# Substitutions in an antibody Fv directed at an acyl carrier protein

A helical leucine, flanked by a tyrosine and an aspartate, lay at the heart of the site on this acyl carrier protein from Candidatus Firestonebacteria. It belonged to a hydrophobic patch bordered by acidic side chains. Nothing was measured: the structures were computed, and every binding outcome was inferred from them.

Target sequence: MMIDDLKTVISQTVDMKGKVIKPEIRFVEDLGADYLDMVEVEMAVEDKFNIEILSDKNIVNIKTVADLIKIIKEKKDIQEALV

Starting Fv: VH: EVQLVQSGAEVKKPGESLKISCKGSGYTDTKVFIGWVRQMPGKGLEWMGVIFLGNGITRYSPSFQGQVTISADKSISTAYLQWSSLKASDTAMYYCARSGRGGNYRNQPYDLYVWGKGTTVTVSS VL: QSVLTQPPSASGTPGQRVTISCSGSSSFDDSSYFYWYQQLPGTAPKLFIYRNNNRASGVPDRFSGSKSGTSASLAISGLRSEDEADYYCAATENSLKALVFGTGTKVTVL

Predicted complex (target, then binder):
Amino acid sequence: MMIDDLKTVISQTVDMKGKVIKPEIRFVEDLGADYLDMVEVEMAVEDKFNIEILSDKNIVNIKTVADLIKIIKEKKDIQEALV
Amino acid sequence: EVQLVQSGAEVKKPGESLKISCKGSGYTDTKVFIGWVRQMPGKGLEWMGVIFLGNGITRYSPSFQGQVTISADKSISTAYLQWSSLKASDTAMYYCARSGRGGNYRNQPYDLYVWGKGTTVTVSS
Amino acid sequence: QSVLTQPPSASGTPGQRVTISCSGSSSFDDSSYFYWYQQLPGTAPKLFIYRNNNRASGVPDRFSGSKSGTSASLAISGLRSEDEADYYCAATENSLKALVFGTGTKVTVL
């Protein structure tokens, strides 16, 4: 399940601050992530889901877990359409 | 093989600027972290900070924030450490190190896996 | 203050087991990852142990790392003359978003 995999990826890269991963969780305000933490999260997501985020200049300001879920779904839909 | 080639030894005077380099060879992937480590003569290791080569995002040790600038040119797989005004206390060996990729390394900013041979910086009047 | 304290020295004869402690100050927590580096005289450090207990590529299995709370230990079983070096622990310190090196331990083979 995508959300379960994403929970694992985020918990391995950012201090959860005792919080449960939900779509509305904010990386900066709720988890204290900085820009480098976000690089780590994005890179782990790229590896887990076999997608490109860091080199995509159209992707700006991932703020919440929901933003990340939306990006993953969009990238996966494109990959499925090309098959 | 993956290697980091650091620029040559430097002898400078207080107040001069300096920019030293750390060039990667044996890889072209820009999704790596390059860290900088200081070792003063006869002393231990001090982590200075890290840069993600792919986009230039940095993180500094509190002891070095505002004291040095870490930068990169990803087109030539090179990271830089720079001083605007050297002090005698900057006399040290400066190492760069790259994160590991694959396996259990997970390409993390604190995995100092591949090390350069160091650049000696001597600052004296 | 984030400090990793190591004994200044440790020694043993060939074949003995030597352990090196690394004690974190109160700013470290259970989520910290510990690393160990060997530095031979006049050379760059070399990663031996990463993320608490994983041996880096090419490191003999007589080297082992462990973590207990905010402290870590490096064990060298079957000590050899080529193990004479400086050893540094390092740990991630989350409140500073930084890596902190330990004070270093000189291992002497008698």
């Amino acid at each position: 399940m995508m959300i379960d995999d994403l929970k694992t990826v985020i918990s391995q890269t950012v201090d959860m601050k005792g919080k449960v991963i939900k779509p509305e969780i904010r990386f900066v305000e709720d988890l204290g992530a900085d820009y480098l933490d976000m690089v780590e999260v994005e890179m782990a997501v790229e590896d887990k889901f076999n997608i490109e985020i860091l080199s995509d200049k159209n992707i700006v300001n991932i703020k919440t877990v929901a933003d990340l879920i939306k990006i993953i779904k969009e990238k996966k839909d494109i990959q499925e359409a090309l098959v | 093989e993956v290697q980091l080639v650091q620029s040559g030894a430097e002898v400078k005077k207080p107040g001069e600027s300096l920019k030293i380099s750390c060039k990667g060879s044996g890889y072209t992937d820009t999704k790596v972290f390059i860290g900088w480590v200081r070792q003063m003569p006869g002393k231990g290791l001090e982590w200075m900070g890290v840069i993600f080569l792919g986009n230039g995002i940095t993180r500094y040790s509190p002891s070095f924030q505002g004291q040095v600038t870490i930068s990169a040119d990803k087109s030539i797989s090179t990271a830089y450490l720079q001083w605007s005004s050297l002090k005698a206390s900057d006399t040290a060996m400066y190492y760069c190190a790259r994160s590991g990729r694959g396996g259990n390394y997970r390409n993390q900013p604190y995995d100092l896996y591949v090390w350069g041979k160091g650049t000696t910086v001597t600052v004296s009047s | 203050q984030s400090v990793l304290t190591q004994p200044p020295s440790a020694s043993g004869t060939p074949g003995q087991r030597v352990t090196i402690s690394c004690s974190g100050s109160s700013s470290f927590d259970d989520s910290s990852y510990f690393y160990w580096y060997q530095q031979l005289p006049g050379t760059a450090p070399k990663l031996f142990i990463y993320r608490n207990n994983n041996r880096a590529s090419g490191v003999p299995d007589r080297f082992s790392g462990s973590k207990s709370g905010t402290s870590a230990s490096l064990a060298i079983s079957g000590l050899r003359s080529e193990d004479e070096a400086d050893y540094y622990c390092a740990a991630t310190e989350n409140s500073l978003k930084a890596l902190v090196f330990g004070t270093g331990t000189k291992v002497t083979v008698l």

Antibody residues carry the prefix HC (heavy chain) or LC (light chain), and unprefixed residues belong to the target. Numbering is sequential along each chain and follows no antibody scheme. Each round altered the template, meaning the best design so far, and was compared with it.

At the start, HC F33, HC F52 and HC I57 together covered Y35, L36, V39, M43 and L54, while HC K31, HC R59 and LC K97 paired with the surrounding carboxylates.

## Round 1: HC K31→R + LC Y33→K

Arginine replaced HC K31 in CDR-H1, which formed salt bridges with E46 and E52 and rested against L54. Lysine replaced LC Y33 in CDR-L1, which had no lasting contact. Predicted binding was much weaker, and the complex could not be modelled reliably. The broader arginine head may have fitted poorly, although losing the tyrosine could also have disturbed the antibody's loops.

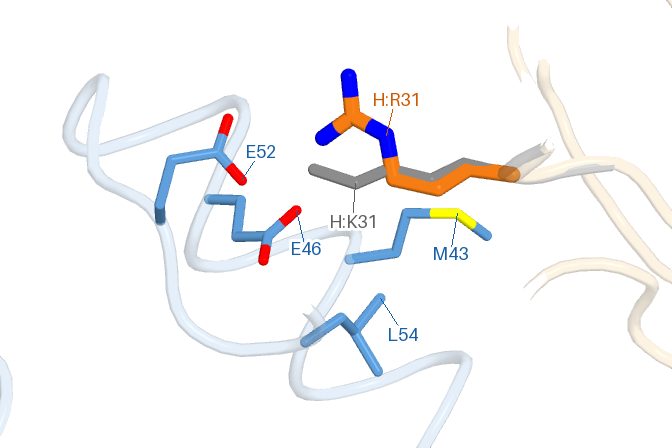
HC K31→R overlaid on the template pose near M43, E46, E52 and L54, with the old side chain gray, the new one orange and target residues blue. Throughout, dashed lines are the polar contacts of just the one model drawn; a bond that most other predictions lack is treated as absent in the text.

## Round 2: HC N55→T + HC N107→W

HC N55 in CDR-H2, which grazed V39, became threonine, and HC N107 in CDR-H3, which lay against M43, became tryptophan. Predicted binding was essentially unchanged, and the template was kept. The threonine brushed V39 and L54, while the tryptophan only skimmed E40. The extra bulk apparently found little to hold.

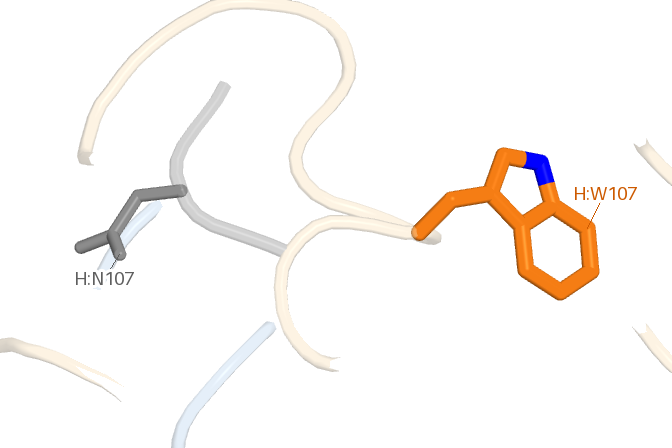
HC N107→W, with the template overlaid on the new pose and no target residue close enough to draw.

## Round 3: HC V50→Y + HC F52→L

In CDR-H2, tyrosine replaced HC V50, which lightly touched L36, and leucine replaced HC F52, which covered V39, M43 and L54. The pair gave far weaker predicted binding and no dependable pose. Leucine may have covered the patch less well than a flat ring, or tyrosine may have crowded L36.

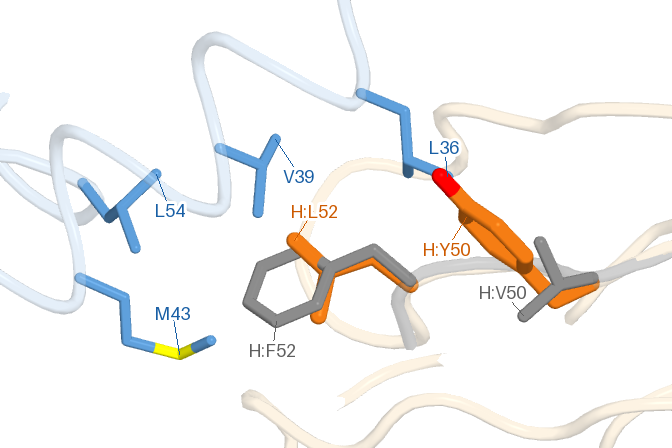
HC V50→Y + HC F52→L overlaid on the template pose beside L36, V39, M43 and L54.

## Round 4: HC I57→L + HC N107→L

Leucine was placed at both HC I57, the CDR-H2 contact for Y35 and L36, and HC N107, beside M43. Predicted binding weakened sharply, leaving the Fv's placement uncertain. The contacts did not explain this, since leucine was chemically plausible at both sites.

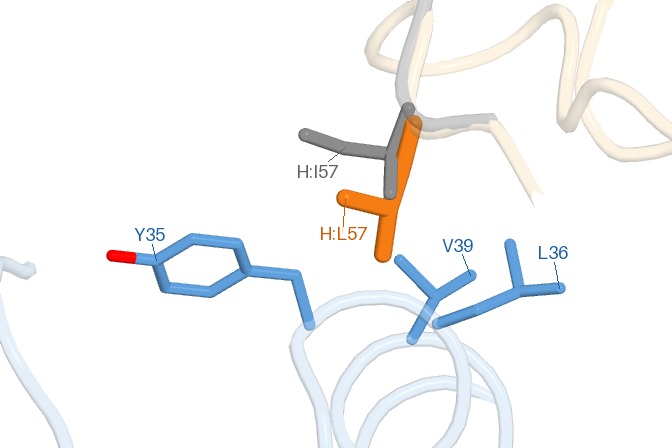
HC I57→L overlaid on the template pose near Y35, L36 and V39.

## Round 5: HC R59→K + HC R101→L

HC R59 in CDR-H2, which bridged D34 and D37 while leaning on L36, became lysine. HC R101 in CDR-H3, in slight contact with M43 and D47, became leucine. Binding was predicted to be much weaker, with no trustworthy pose. Lysine cannot span two carboxylates as readily as arginine, and leucine removed a charge near an acidic surface, so either could have contributed.

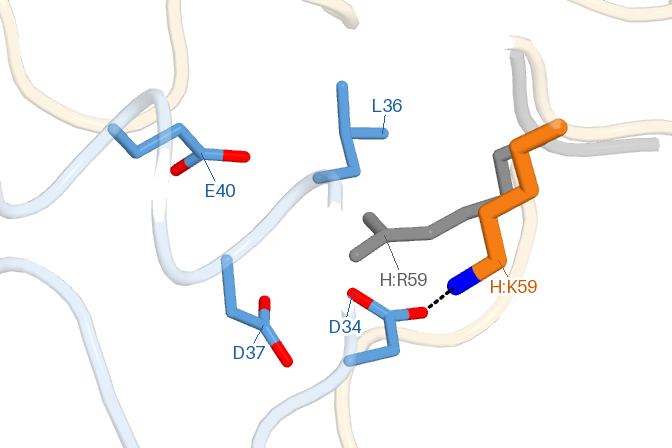
HC R59→K with D34, L36, D37 and E40.

## Round 6: HC R59→Y + LC K97→Y

Tyrosines replaced both partners of D37: HC R59 and LC K97, a CDR-L3 residue that also hydrogen-bonded to the G32 backbone. Predicted binding was far weaker, and no convincing complex emerged. The neutral rings probably left D34 and D37 without countercharges.

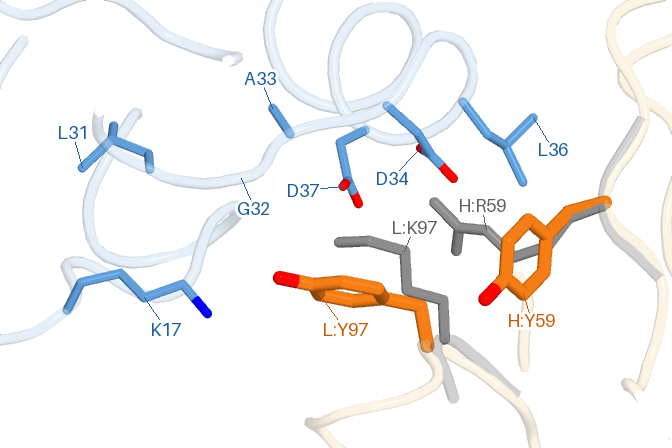
HC R59→Y + LC K97→Y overlaid on the template pose near G32, D34, L36 and D37.

## Round 7: HC F52→P + HC P109→W

Proline replaced the HC F52 ring over V39, M43 and L54. Tryptophan replaced HC P109 in CDR-H3, which sat against L36 and E40. Much weaker predicted binding followed, without a reliable pose. Because proline restricts the backbone, adding one and removing another may have reshaped both loops.

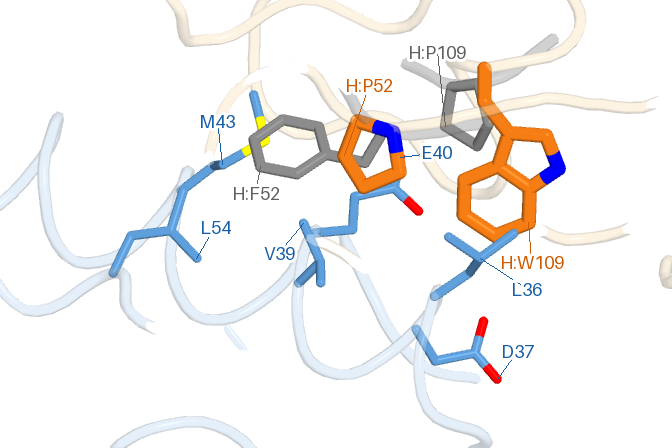
HC F52→P + HC P109→W with L36, D37, V39, E40, M43 and L54.

## Round 8: HC V50→S + LC K97→W

HC V50, at the edge of L36, became serine, and LC K97, the partner of G32 and D37, became tryptophan. Predicted binding fell steeply, and the arrangement of the complex was unresolved. Loss of the lysine's salt bridge was a likely cause, though a polar serine near L36 may have added to it.

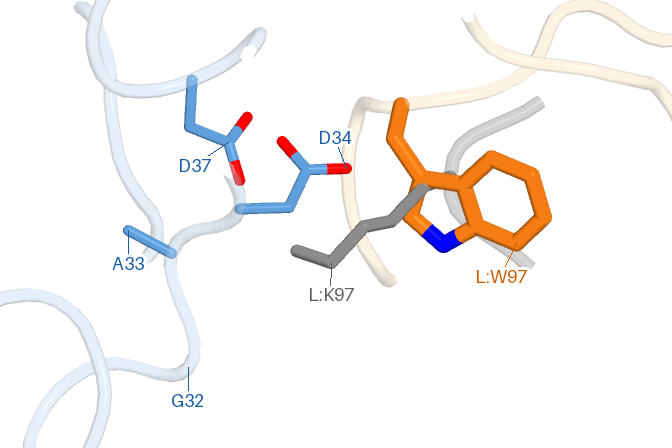
LC K97→W overlaid on the template pose beside G32, A33, D34 and D37.

## Round 9: HC K31→H + HC R101→F

Histidine replaced HC K31, which paired with E46 and E52, and phenylalanine replaced HC R101, which grazed M43 and D47. The variant had much weaker predicted binding and could not be placed with confidence. Histidine is mostly uncharged at neutral pH, so both substitutions probably reduced attraction to this acidic edge.

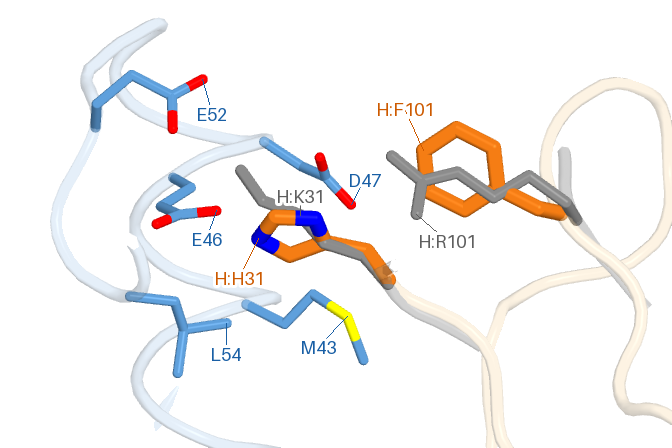
HC K31→H + HC R101→F overlaid on the template pose near M43, E46, D47, E52 and L54.

## Round 10: HC I57→D + HC R106→Y

HC I57, against Y35 and L36, became aspartate, and HC R106 in CDR-H3, against Q12, became tyrosine. Predicted binding was far weaker, with no credible pose. A carboxylate likely suited neither the hydrophobic patch nor the acidic target, and losing the arginine shifted the charge in the same direction.

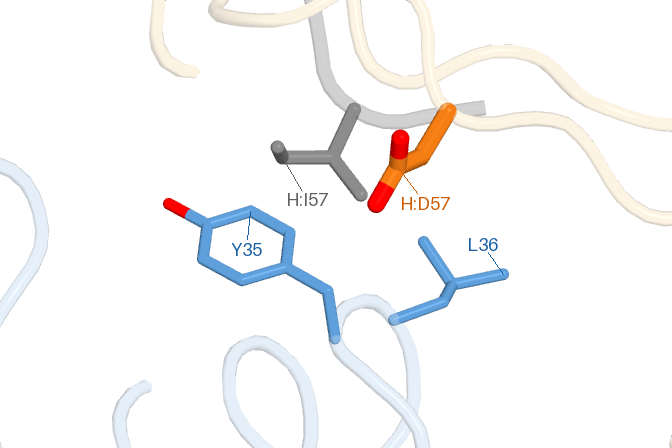
HC I57→D with Y35 and L36.

## Round 11: HC F52→Y + HC N55→L

Tyrosine replaced HC F52 over V39, M43 and L54, and leucine replaced HC N55, which only brushed V39. Predicted binding was stronger, and this variant became the template.

The tyrosine kept the ring's contacts, while the leucine reached lightly to L54, S55, D56 and I59. Elsewhere, HC K31 lost its salt bridge to E52 and HC R106 lost its packing against Q12. The leucine may have extended the hydrophobic cover, but its effect was not separated from that of the new hydroxyl.

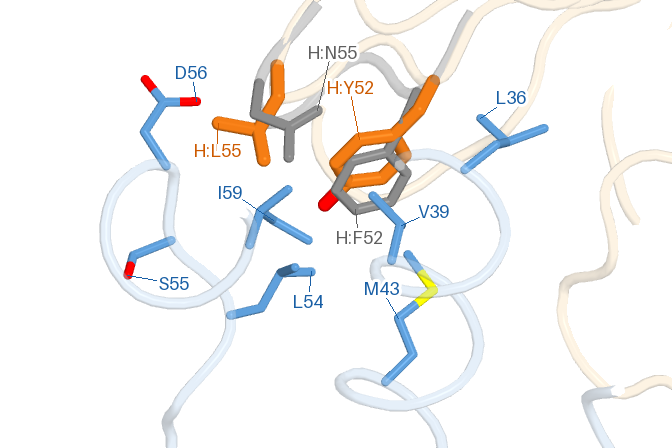
HC F52→Y + HC N55→L with L36, V39, M43, L54, S55, D56 and I59.

## Round 12: HC I57→D + HC Q108→R

Aspartate again replaced HC I57 beside Y35 and L36, now with arginine at HC Q108, a CDR-H3 residue that skimmed E40. Binding was predicted to be much weaker.

The aspartate still lay against Y35 and L36, and the arginine formed no salt bridge with E40. HC L55 settled against D56 and LC K97 gained a salt bridge to D34, but HC P109 came away from L36. The cost of holding a charge against nonpolar side chains probably outweighed the added contacts.

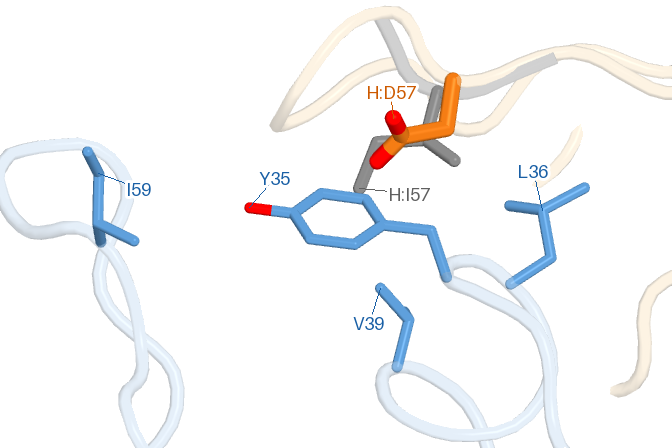
HC I57→D with Y35, L36, V39 and I59.

## Round 13: HC L55→M + HC R59→K

Methionine replaced HC L55, which lightly touched L54, S55, D56 and I59, and lysine replaced HC R59, which bridged D34 and D37. Predicted binding weakened greatly. The methionine pressed against D56 and I59. The lysine kept D34 and L36 but lost D37, and LC K97 lost its hydrogen bond to G32. Closer packing apparently could not compensate for the thinner polar network.

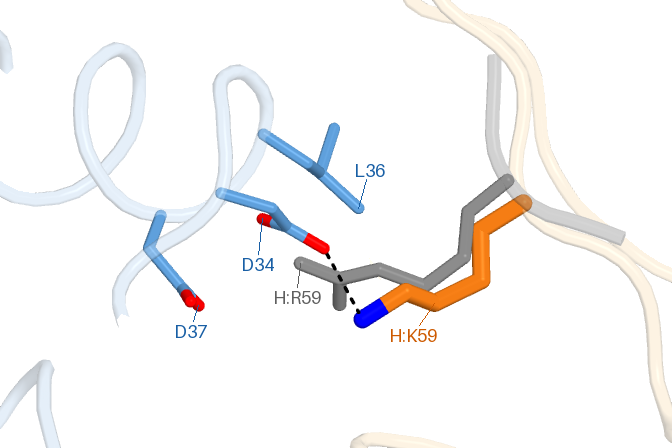
HC R59→K with D34, L36 and D37.

## Round 14: HC R59→M + LC K97→Y

HC R59, the partner of D34, L36 and D37, became methionine, and LC K97, which contacted G32, D34 and D37, became tyrosine. The result was far weaker predicted binding and no reliable model of the complex. As in round 6, removing both positive charges probably left the aspartates unpaired.

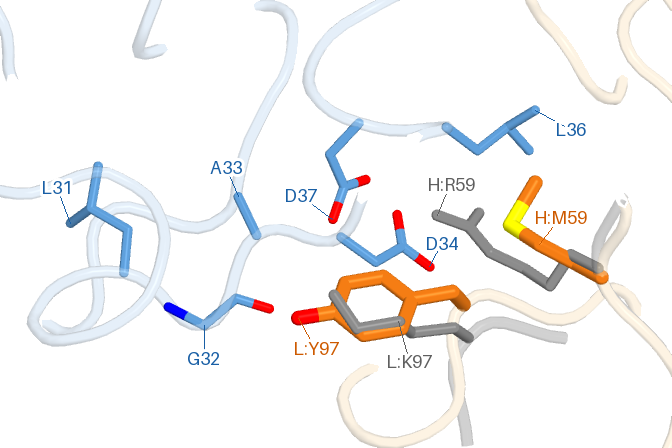
HC R59→M + LC K97→Y overlaid on the template pose near G32, D34, L36 and D37.

## Round 15: HC Y52→F + LC E93→D

HC Y52, over V39, M43 and L54, returned to phenylalanine, and LC E93 in CDR-L3, which had no persistent target contact, was shortened to aspartate. The pair gave stronger predicted binding and was carried into the template.

The phenylalanine covered the same residues, LC D93 made no lasting contact either, and HC R106 regained Q12. The tyrosine hydroxyl thus appeared dispensable. The contacts did not reveal which substitution helped, and any effect of LC D93 was presumably indirect.

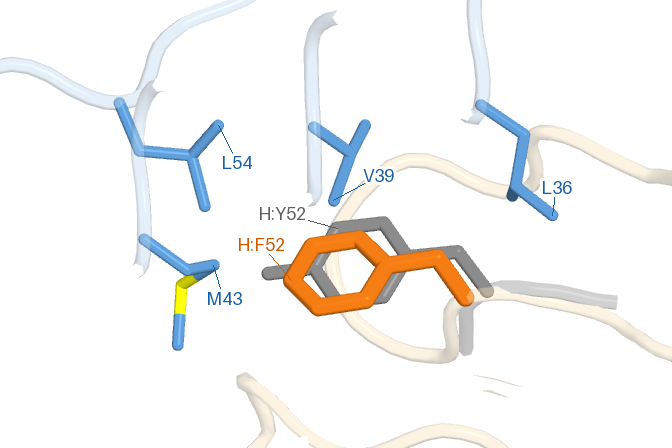
HC Y52→F with L36, V39, M43 and L54.

## Round 16: HC R59→K + HC R101→N

Lysine replaced HC R59 at D34 and D37, and asparagine replaced HC R101, which in this template formed a salt bridge with D47. Predicted binding was weaker. The lysine held D34 and L36 but not D37, the asparagine found no steady partner, and HC R106 left Q12. The lost charge pairing was the likeliest explanation.

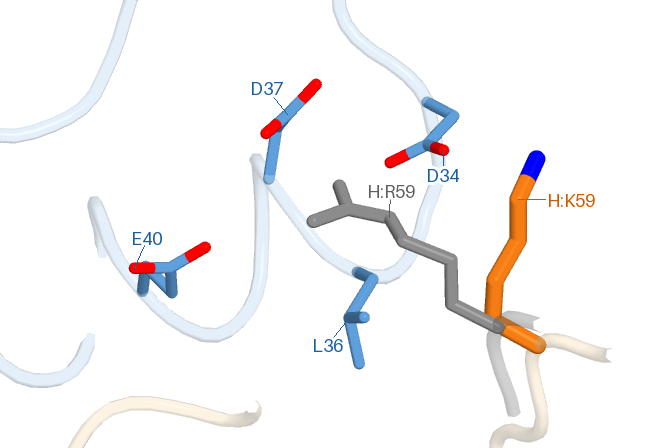
HC R59→K beside D34, L36, D37 and E40.

## Round 17: HC R59→K + HC R106→G

The same lysine substitution at D34 and D37 was combined with glycine at HC R106, which rested on Q12. Predicted binding was much weaker. The bridge to D37 was again missing and the glycine made no stable contact, although HC L55 gained packing against D56. Glycine may have compounded the loss by removing a charge and loosening CDR-H3.

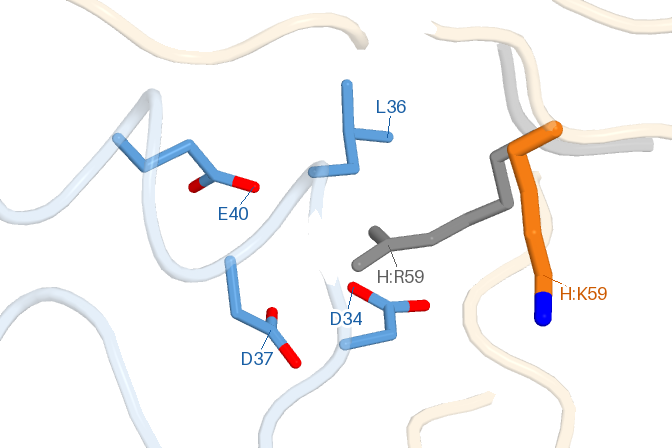
HC R59→K near D34, L36, D37 and E40.

## Round 18: HC F52→D + HC R101→D

Aspartates replaced HC F52, which covered V39, M43 and L54, and HC R101, which paired with D47. Predicted binding was far weaker, and no dependable pose remained. In the template's arrangement, one carboxylate would have faced hydrophobic side chains and the other a like charge, both probably unfavorable.

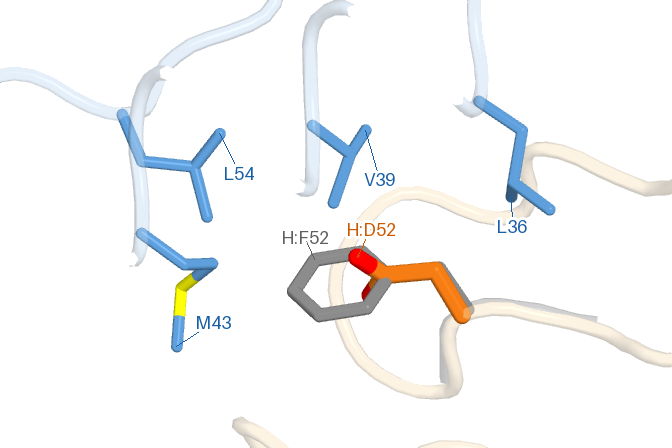
HC F52→D overlaid on the template pose beside L36, V39, M43 and L54.

## The final design: HC N55→L + LC E93→D

The best design was the template from round 15. It differed from the start only by HC N55→L + LC E93→D, yet its predicted binding was much stronger and its interface was modelled with confidence.

Final Fv: VH: EVQLVQSGAEVKKPGESLKISCKGSGYTDTKVFIGWVRQMPGKGLEWMGVIFLGLGITRYSPSFQGQVTISADKSISTAYLQWSSLKASDTAMYYCARSGRGGNYRNQPYDLYVWGKGTTVTVSS VL: QSVLTQPPSASGTPGQRVTISCSGSSSFDDSSYFYWYQQLPGTAPKLFIYRNNNRASGVPDRFSGSKSGTSASLAISGLRSEDEADYYCAATDNSLKALVFGTGTKVTVL

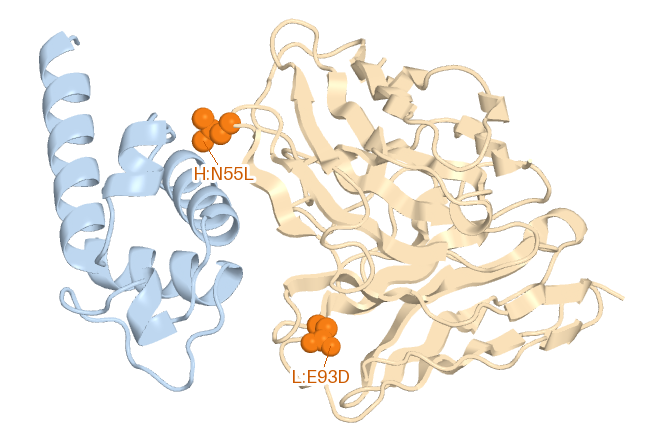
The final complex, with the target pale blue, the Fv pale orange and the side chains of HC N55→L + LC E93→D as orange spheres.

## What the predictions favored

Substitutions always came in pairs, so the preferences at single positions remained inferences. At the center, the predictions favored hydrophobic cover: an aromatic ring at HC 52 over V39, M43 and L54, isoleucine at HC 57 against Y35, L36 and I59, and leucine at HC 55 against L54 and S55. HC P109 and HC F33, the latter never varied, also enclosed L36.

Around this patch they favored positive side chains. HC R59 engaged both D34 and D37, whereas lysine there missed D37 in every reliable pose. LC K97 held D37 and the G32 backbone, HC K31 paired with E46, and HC R101 paired with D47.

The changes to avoid, judged by predicted binding, were aspartate facing the hydrophobic patch, loss of the HC 52 ring, neutral replacements for the salt-bridging residues, and even the conservative exchange of arginine for lysine at HC 59.